The target was the GMP synthase-like glutamine amidotransferase from Azoarcus.

Target sequence: MNIVCFQHVAFETPGLLTFWAASRGHRMSTVRTDLEDPLPALERAEGLVVLGGPMGVHDDATLPWLAAEKAALRQALQRRLPTLGICLGAQLIADALGAKVFRGRQKEIGWFPVTSSDPVIGEGEVFTPLLWHGDVFTLPEGARPVGSSAACELQGFRYQDHVLALLFHLEMTRHGLTELIAECAGELDGGPSTQTPEQMLAQDAPFEAIHELAYRVFDDFFGASPA

Starting binder sequence: DFFIFPAGRKGKKAEAEKWYKIQLEEVEELIKEYEKHNKNKPELERLKELLKEFTKEFMKFLRFFDDDDDDDDDDDFDEDDFR

Backbone model:
């Protein structure tokens, strides 16, 4: 499968998705949408990943490239291109589907429990992904929720068969998290749903368990082998 | 074949270099973790191949940005083939 990945900043990479795609024989191409003008066409793309980033969904007044990306995303969704959104990417998809994107009750930064409502993850299963967000979204009309945390009632959604939007990070690697902490340390405010760098990078941090779940989720959504 | 570097413009060398370095380090760390647990042997072999491919693309990237001032080795294909 030819998967295009929209990346918004150097330090929020595809992470585990790169390794998963290689292990499954998928081709994944990364596009820095914040650096491209015009954006590459998606006619040959068979899947789309929209990554995280430090931007807000409504920053298109100050970020012309984000307006162009939003237009490309809407076209991809109209074509029913299989589209996975992660954090900012999930918020962009929610916006494109007519949902509201807004500041949540409290930011979530670190490893926190999410209770799944998703059959692929396992309904009622509790898993502990990395969270790094302040903004949240309403459930788009016709979408199905993926899960909830104590601080956030909606952690993601599925829309029809071609959309998976996850506010949490299944793709995060230890190195990727180290880079994210280094670049975004100013967001660590000691709030009730904010871990320290030491807690997030602890030896027993749940990378292995989350990576096993990630492979199951990515295999289900994009396929375990090329078509 | 797996990667298109993110800067399509010659003026973006530093940003693209940062991106490649982060990707290389991520692959190296995952290889170490998988070797440590002796899990997913086929996955480990694919990760090692991925590291080689990232290294080739990074070397091509460095030659691309150095090509402005140096013509004497541009036709010298790496033994690992360009992608």

All structures and binding outcomes described here were predicted by computation, and none came from an assay.

## Variant 1: positions 19 and 30

The model suggested that arginine in place of the binder's Trp19, with methionine in place of Leu30, left affinity lower than in the starting design, the first reference. Trp19 had hydrogen-bonded to target Gln7 and rested against target Thr30, while Leu30 had touched target Phe19. The variant could not be placed reliably, so its new contacts were unknown.

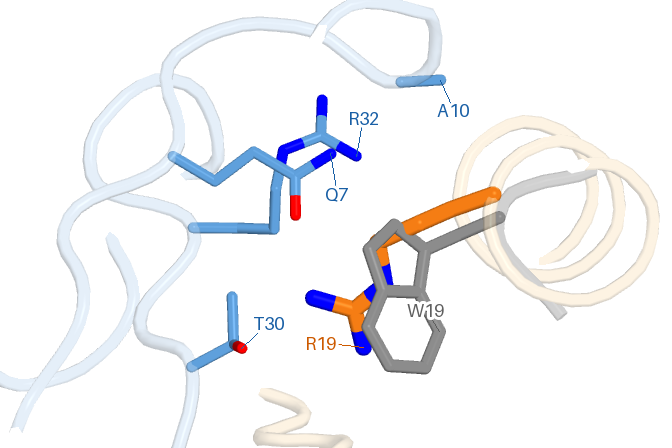
Arginine (new, orange) in place of Trp19 (old, gray), with target Gln7, Ala10, Thr30 and Arg32 in blue. The close-ups each come from a single predicted structure, whose polar contacts are dashed; the text counts only contacts that most of the models share.

## Variant 2: positions 26 and 50

Introducing serine in place of Glu26 and glycine in place of Leu50 gave a large decline in predicted binding. Glu26 had hydrogen-bonded to target Thr13 and Thr173, and Leu50 had covered target Phe19 and Ala22. No dependable complex emerged, but serine was probably too short to bridge those threonines, and glycine offers no side chain and tends to destabilize helices.

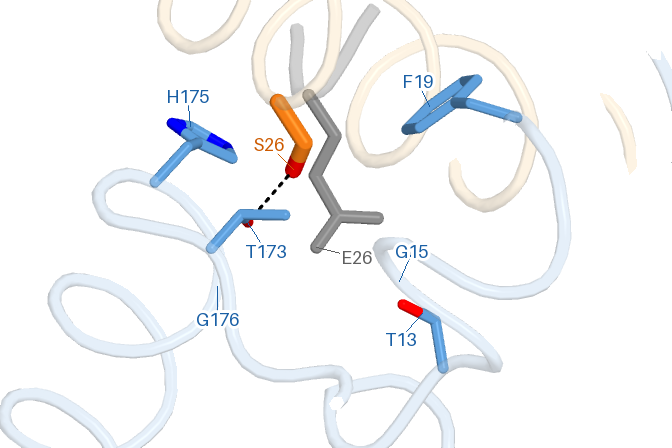
Serine in place of Glu26, with target Thr13, Phe19, Thr173 and His175.

## Variant 3: positions 43, 50 and 54

Relative to the reference, leucine in place of Glu43, isoleucine in place of Leu50 and serine in place of Phe54 were predicted to disfavor complex formation. In the binder's second helix, Glu43 had formed a salt bridge with target Arg24, which leucine cannot make, and Phe54 had leaned on target Thr18. With the new arrangement uncertain, no single replacement could be blamed.

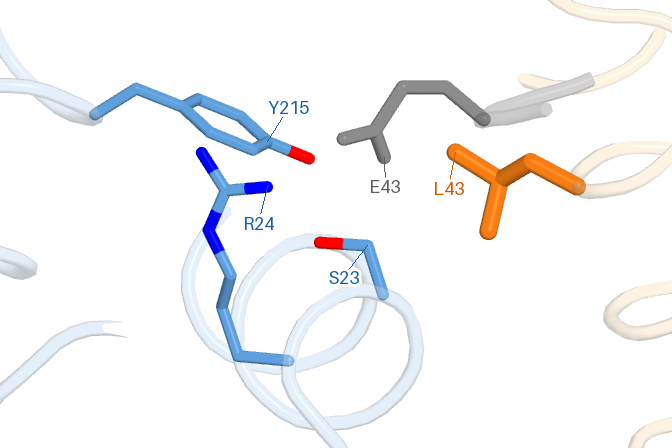
Leucine in place of Glu43, with target Ser23, Arg24 and Tyr215.

## Variant 4: positions 33 and 42

Tyrosine in place of Glu33 and glutamate in place of Pro42 left modelled affinity higher than before. Position 33 traded a salt bridge with target Arg174 for packing against target Glu208, and binder Tyr34 gained contact with target His211. Position 42 had no lasting contact either way, though removing proline might have affected the second helix. Both replacements were carried into the new reference.

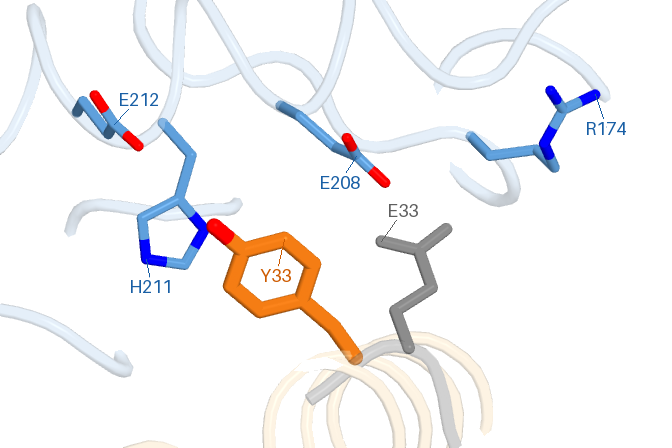
Tyrosine in place of Glu33, with target Arg174, Glu208 and His211.

## Variant 5: positions 15 and 54

Putting glutamine in place of both Glu15 and Phe54 brought a decline in predicted binding. Glu15 had formed a salt bridge with target Arg32 and a hydrogen bond to the backbone of target Ala10, whereas neutral Gln15 only hydrogen-bonded to the arginine. Gln54 lost the ring's contact with target Thr18. Either loss could have mattered.

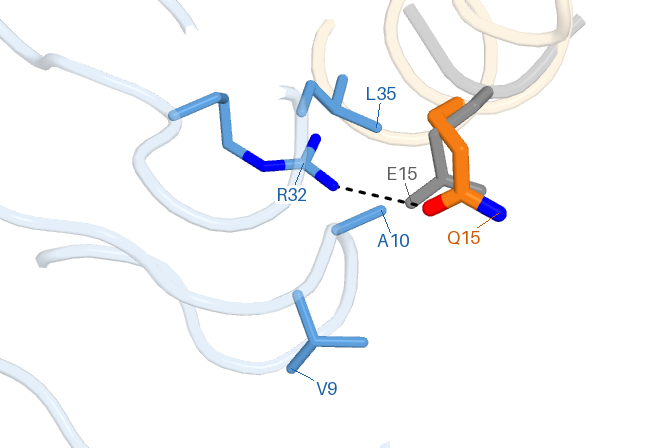
Glutamine in place of Glu15, with target Ala10 and Arg32.

## Variant 6: positions 12 and 19

Against the reference, phenylalanine in place of Lys12 and glutamate in place of Trp19 seemed to disfavor the modelled complex. Phe12 still touched target Leu35 but lost lysine's hydrogen bond to its backbone. Glu19 gained a salt bridge with target Arg32 while giving up target Gln7 and Thr30, suggesting that a new charge pair could not offset the combined losses.

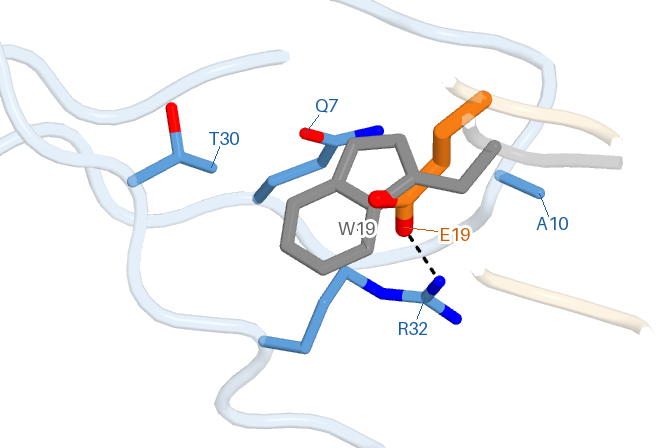
Glutamate in place of Trp19, with target Gln7, Thr30 and Arg32.

## Variant 7: positions 29, 37 and 39

The model suggested that lysine in place of Glu29, phenylalanine in place of His37 and glutamine in place of Lys39 left affinity far lower. Glu29 had hydrogen-bonded to the backbone of target Arg174 and His175, and His37 to target Glu208; Lys39 had no steady partner. The new geometry was unresolved, but the charge reversal and the nonpolar ring plausibly broke those bonds.

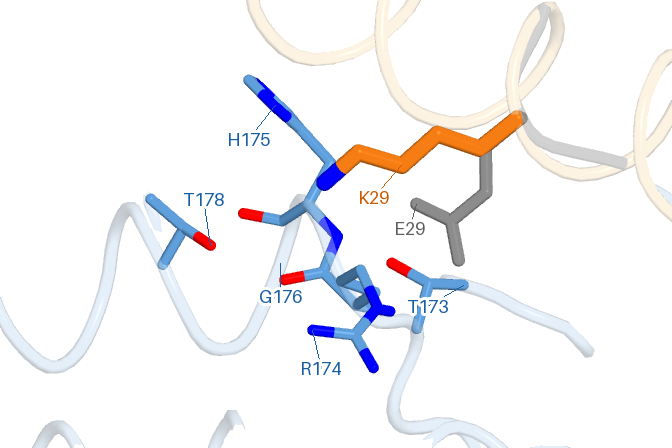
Lysine in place of Glu29, laid onto the reference's pose, with target Arg174 and His175.

## Variant 8: positions 5 and 54

With tyrosine in place of Phe5 and arginine in place of Phe54 came a steep decline in predicted binding. Position 5 only grazed the target before and after. Arg54 scarcely reached target Thr18, where phenylalanine had packed. Like serine and glutamine earlier, arginine pointed to a preference for a nonpolar side chain here, though none was tested alone.

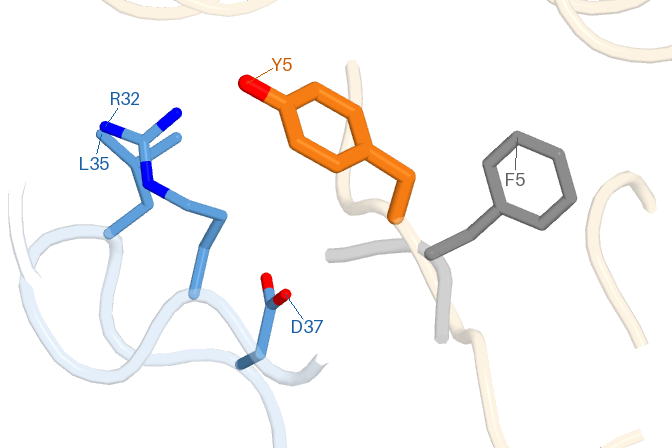
Tyrosine in place of Phe5, with target Arg32, Leu35 and Asp37.

## Variant 9: positions 25 and 43

Relative to the reference, aspartate in place of Glu25 and isoleucine in place of Glu43 were predicted to disfavor complex formation strongly. Asp25 stayed against target His175. Ile43 still touched target Ser23 but lost the hydrogen bond to it and the salt bridge with target Arg24, making position 43 the likelier cause.

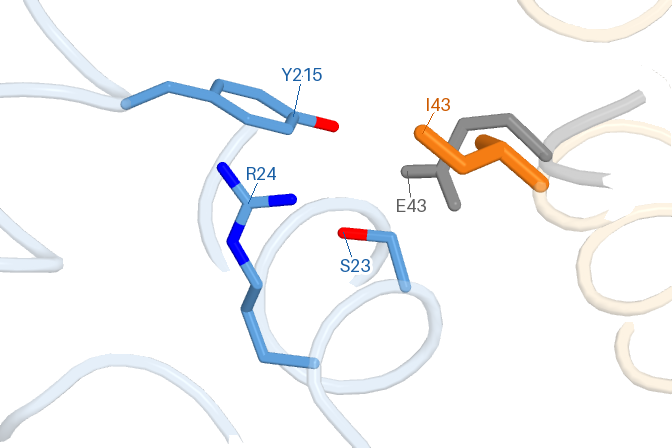
Isoleucine in place of Glu43, with target Ser23 and Arg24.

## Variant 10: positions 30 and 80

Methionine in place of Leu30 and glutamate in place of Asp80 left computed affinity higher than before. The longer, flexible methionine kept leucine's contacts with target Leu16 and Phe19 and also reached target His211. Position 80 made no steady contact, so fuller packing at position 30 probably helped, which also cast suspicion on Arg19 in variant 1. This design became the reference.

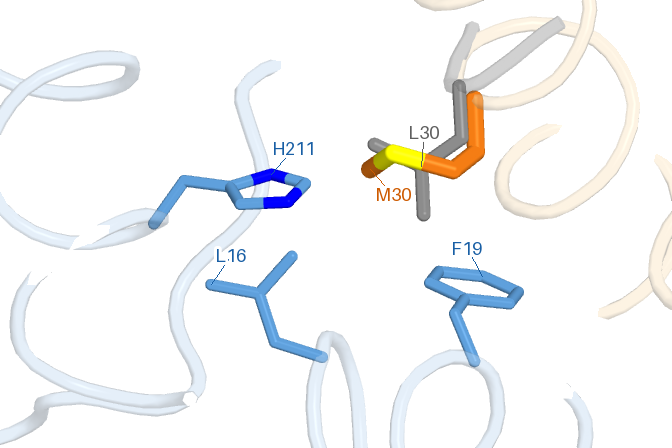
Methionine in place of Leu30, with target Leu16, Phe19 and His211.

## Variant 11: positions 19 and 43

Introducing leucine in place of Trp19 and serine in place of Glu43 gave a decline in predicted binding. Leucine, lacking tryptophan's broad ring and its NH group, lost the packing on target Thr30 and the hydrogen bond to target Gln7. Short, neutral Ser43 lost the salt bridge with target Arg24. Both may have contributed.

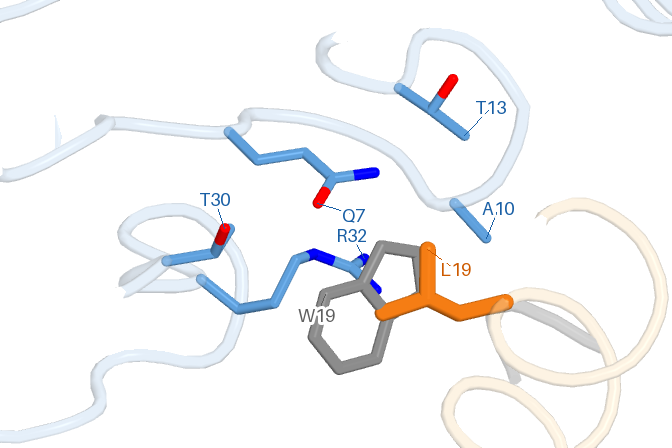
Leucine in place of Trp19, with target Gln7, Ala10 and Thr30.

## Variant 12: positions 3, 12 and 29

Compared with the reference, tryptophan in place of Phe3, tyrosine in place of Lys12 and phenylalanine in place of Glu29 seemed to disfavor the modelled complex greatly. Position 3 left target Thr30, while Tyr12 remained on target Leu35. Phe29 touched target His175 but could not reproduce glutamate's hydrogen bonds to the target backbone, a plausible cost that echoed variant 7.

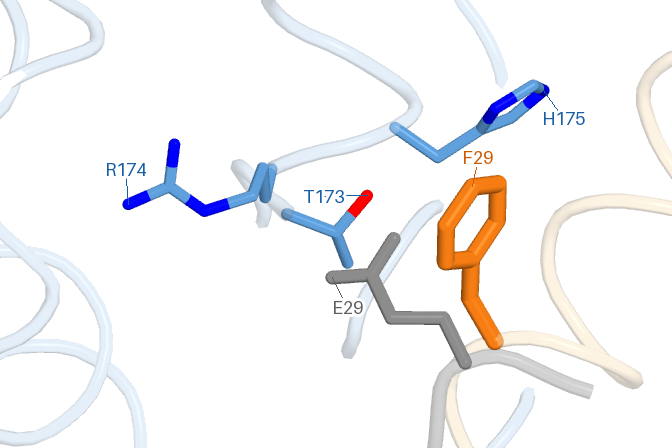
Phenylalanine in place of Glu29, with target Thr173, Arg174 and His175.

## Variant 13: positions 18 and 46

The model suggested that isoleucine in place of Lys18 and lysine in place of Arg46 left affinity about where it was. Position 18 lost its salt bridge with target Glu183, and position 46 lost a hydrogen bond to the backbone of target Ala22 while staying against target Ser23. Those polar links therefore appeared dispensable. Neither replacement was kept.

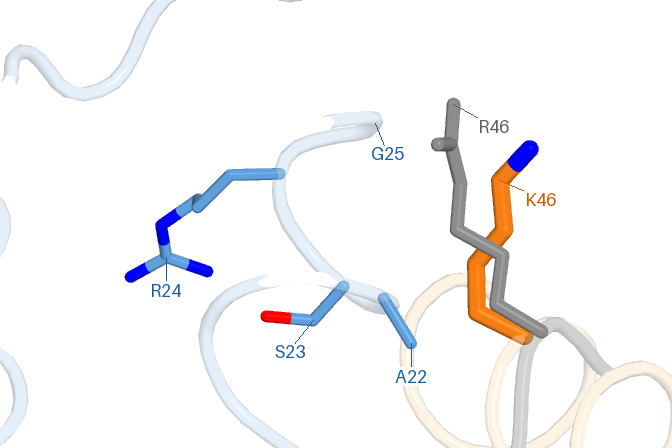
Lysine in place of Arg46, with target Ala22 and Ser23.

## Variant 14: positions 6, 15 and 23

Asparagine in place of Pro6, with tyrosine in place of both Glu15 and Gln23, produced a large decline in predicted binding. Asn6 loosened the contact with target Asp37, and Tyr15 exchanged the salt bridge with target Arg32 for a hydrogen bond. Tyr23 settled on target Thr18 as binder Phe54 lost it, so the added bulk may have displaced useful packing.

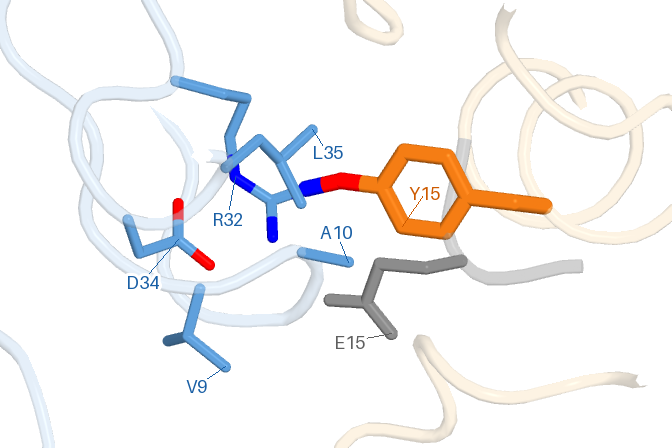
Tyrosine in place of Glu15, with target Ala10, Arg32 and Leu35.

## Variant 15: positions 26 and 29

Relative to the reference, arginine in place of Glu26 and valine in place of Glu29 were predicted to disfavor complex formation severely. Between them, the glutamates had hydrogen-bonded to target Thr13, Thr173, Arg174 and His175. No trustworthy structure resulted, but neither new side chain could be expected to accept hydrogen bonds as a carboxylate does.

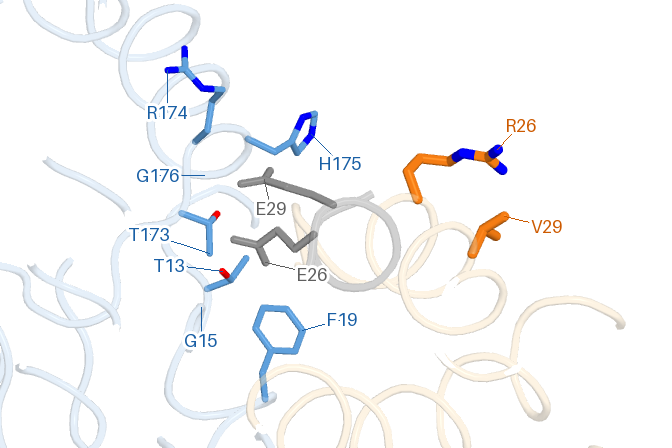
Arginine in place of Glu26 and valine in place of Glu29, laid onto the reference's pose, with target Thr13, Thr173, Arg174 and His175.

## Variant 16: positions 3, 27 and 30

Proline in place of Phe3, alanine in place of Val27 and tyrosine in place of Met30 left modelled affinity higher than before. Tyr30 preserved the packing against target Leu16, Phe19 and His211 and added hydrogen bonds to target His211 and Tyr215. Ala27 still touched target Phe19 and perhaps made room for the ring. Pro3 had no steady contact, and the neighboring backbone hydrogen bonds to target Thr30 disappeared, apparently a tolerable loss. All three replacements were kept, their separate contributions unknown.

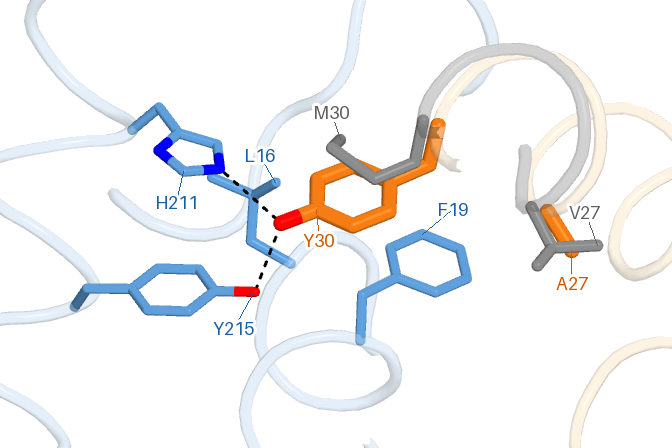
Tyrosine in place of Met30 and alanine in place of Val27, with target Leu16, Phe19, His211 and Tyr215.

## What the predictions favored

Variant 16 was the best design overall, with predicted binding far better than at the start. It carried Pro3, Ala27, Tyr30, Tyr33, Glu42 and Glu80.

Final binder sequence: DFPIFPAGRKGKKAEAEKWYKIQLEEAEEYIKYYEKHNKNKEELERLKELLKEFTKEFMKFLRFFDDDDDDDDDDDFDEEDFR

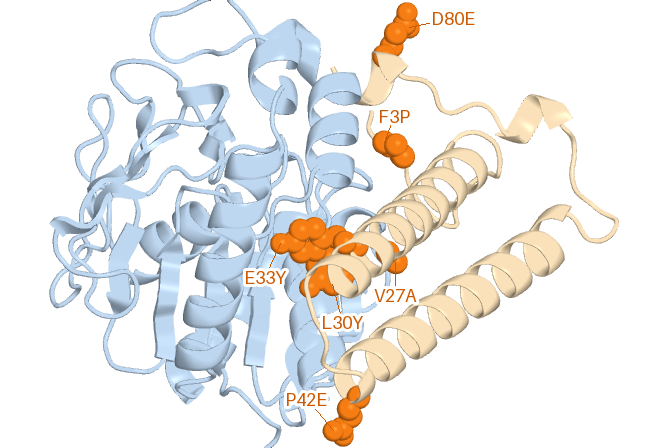
The final complex, with the target pale blue, the binder pale orange and side chains that differ from the start as orange spheres.

Because replacements always came in groups, each position's preference remained an inference. On the binder's first helix, the predictions favored glutamate at position 15 beside target Arg32, at 26 between target Thr13 and Thr173, and at 29 by target His175. They also favored rings that both pack and hydrogen-bond: Trp19 at target Gln7, and Tyr30 among target Phe19, His211 and Tyr215. A small residue at 27 and tyrosine at 33 accompanied the improvements.

On the second helix, they favored Glu43 paired with target Arg24, and nonpolar Leu50 and Phe54 over target Thr18, Phe19 and Ala22. They argued against neutralizing or reversing these glutamates, exchanging Trp19 for a nonaromatic residue, or making position 54 polar. Designs fared best when they extended contact around target His211 while keeping those anchors in place.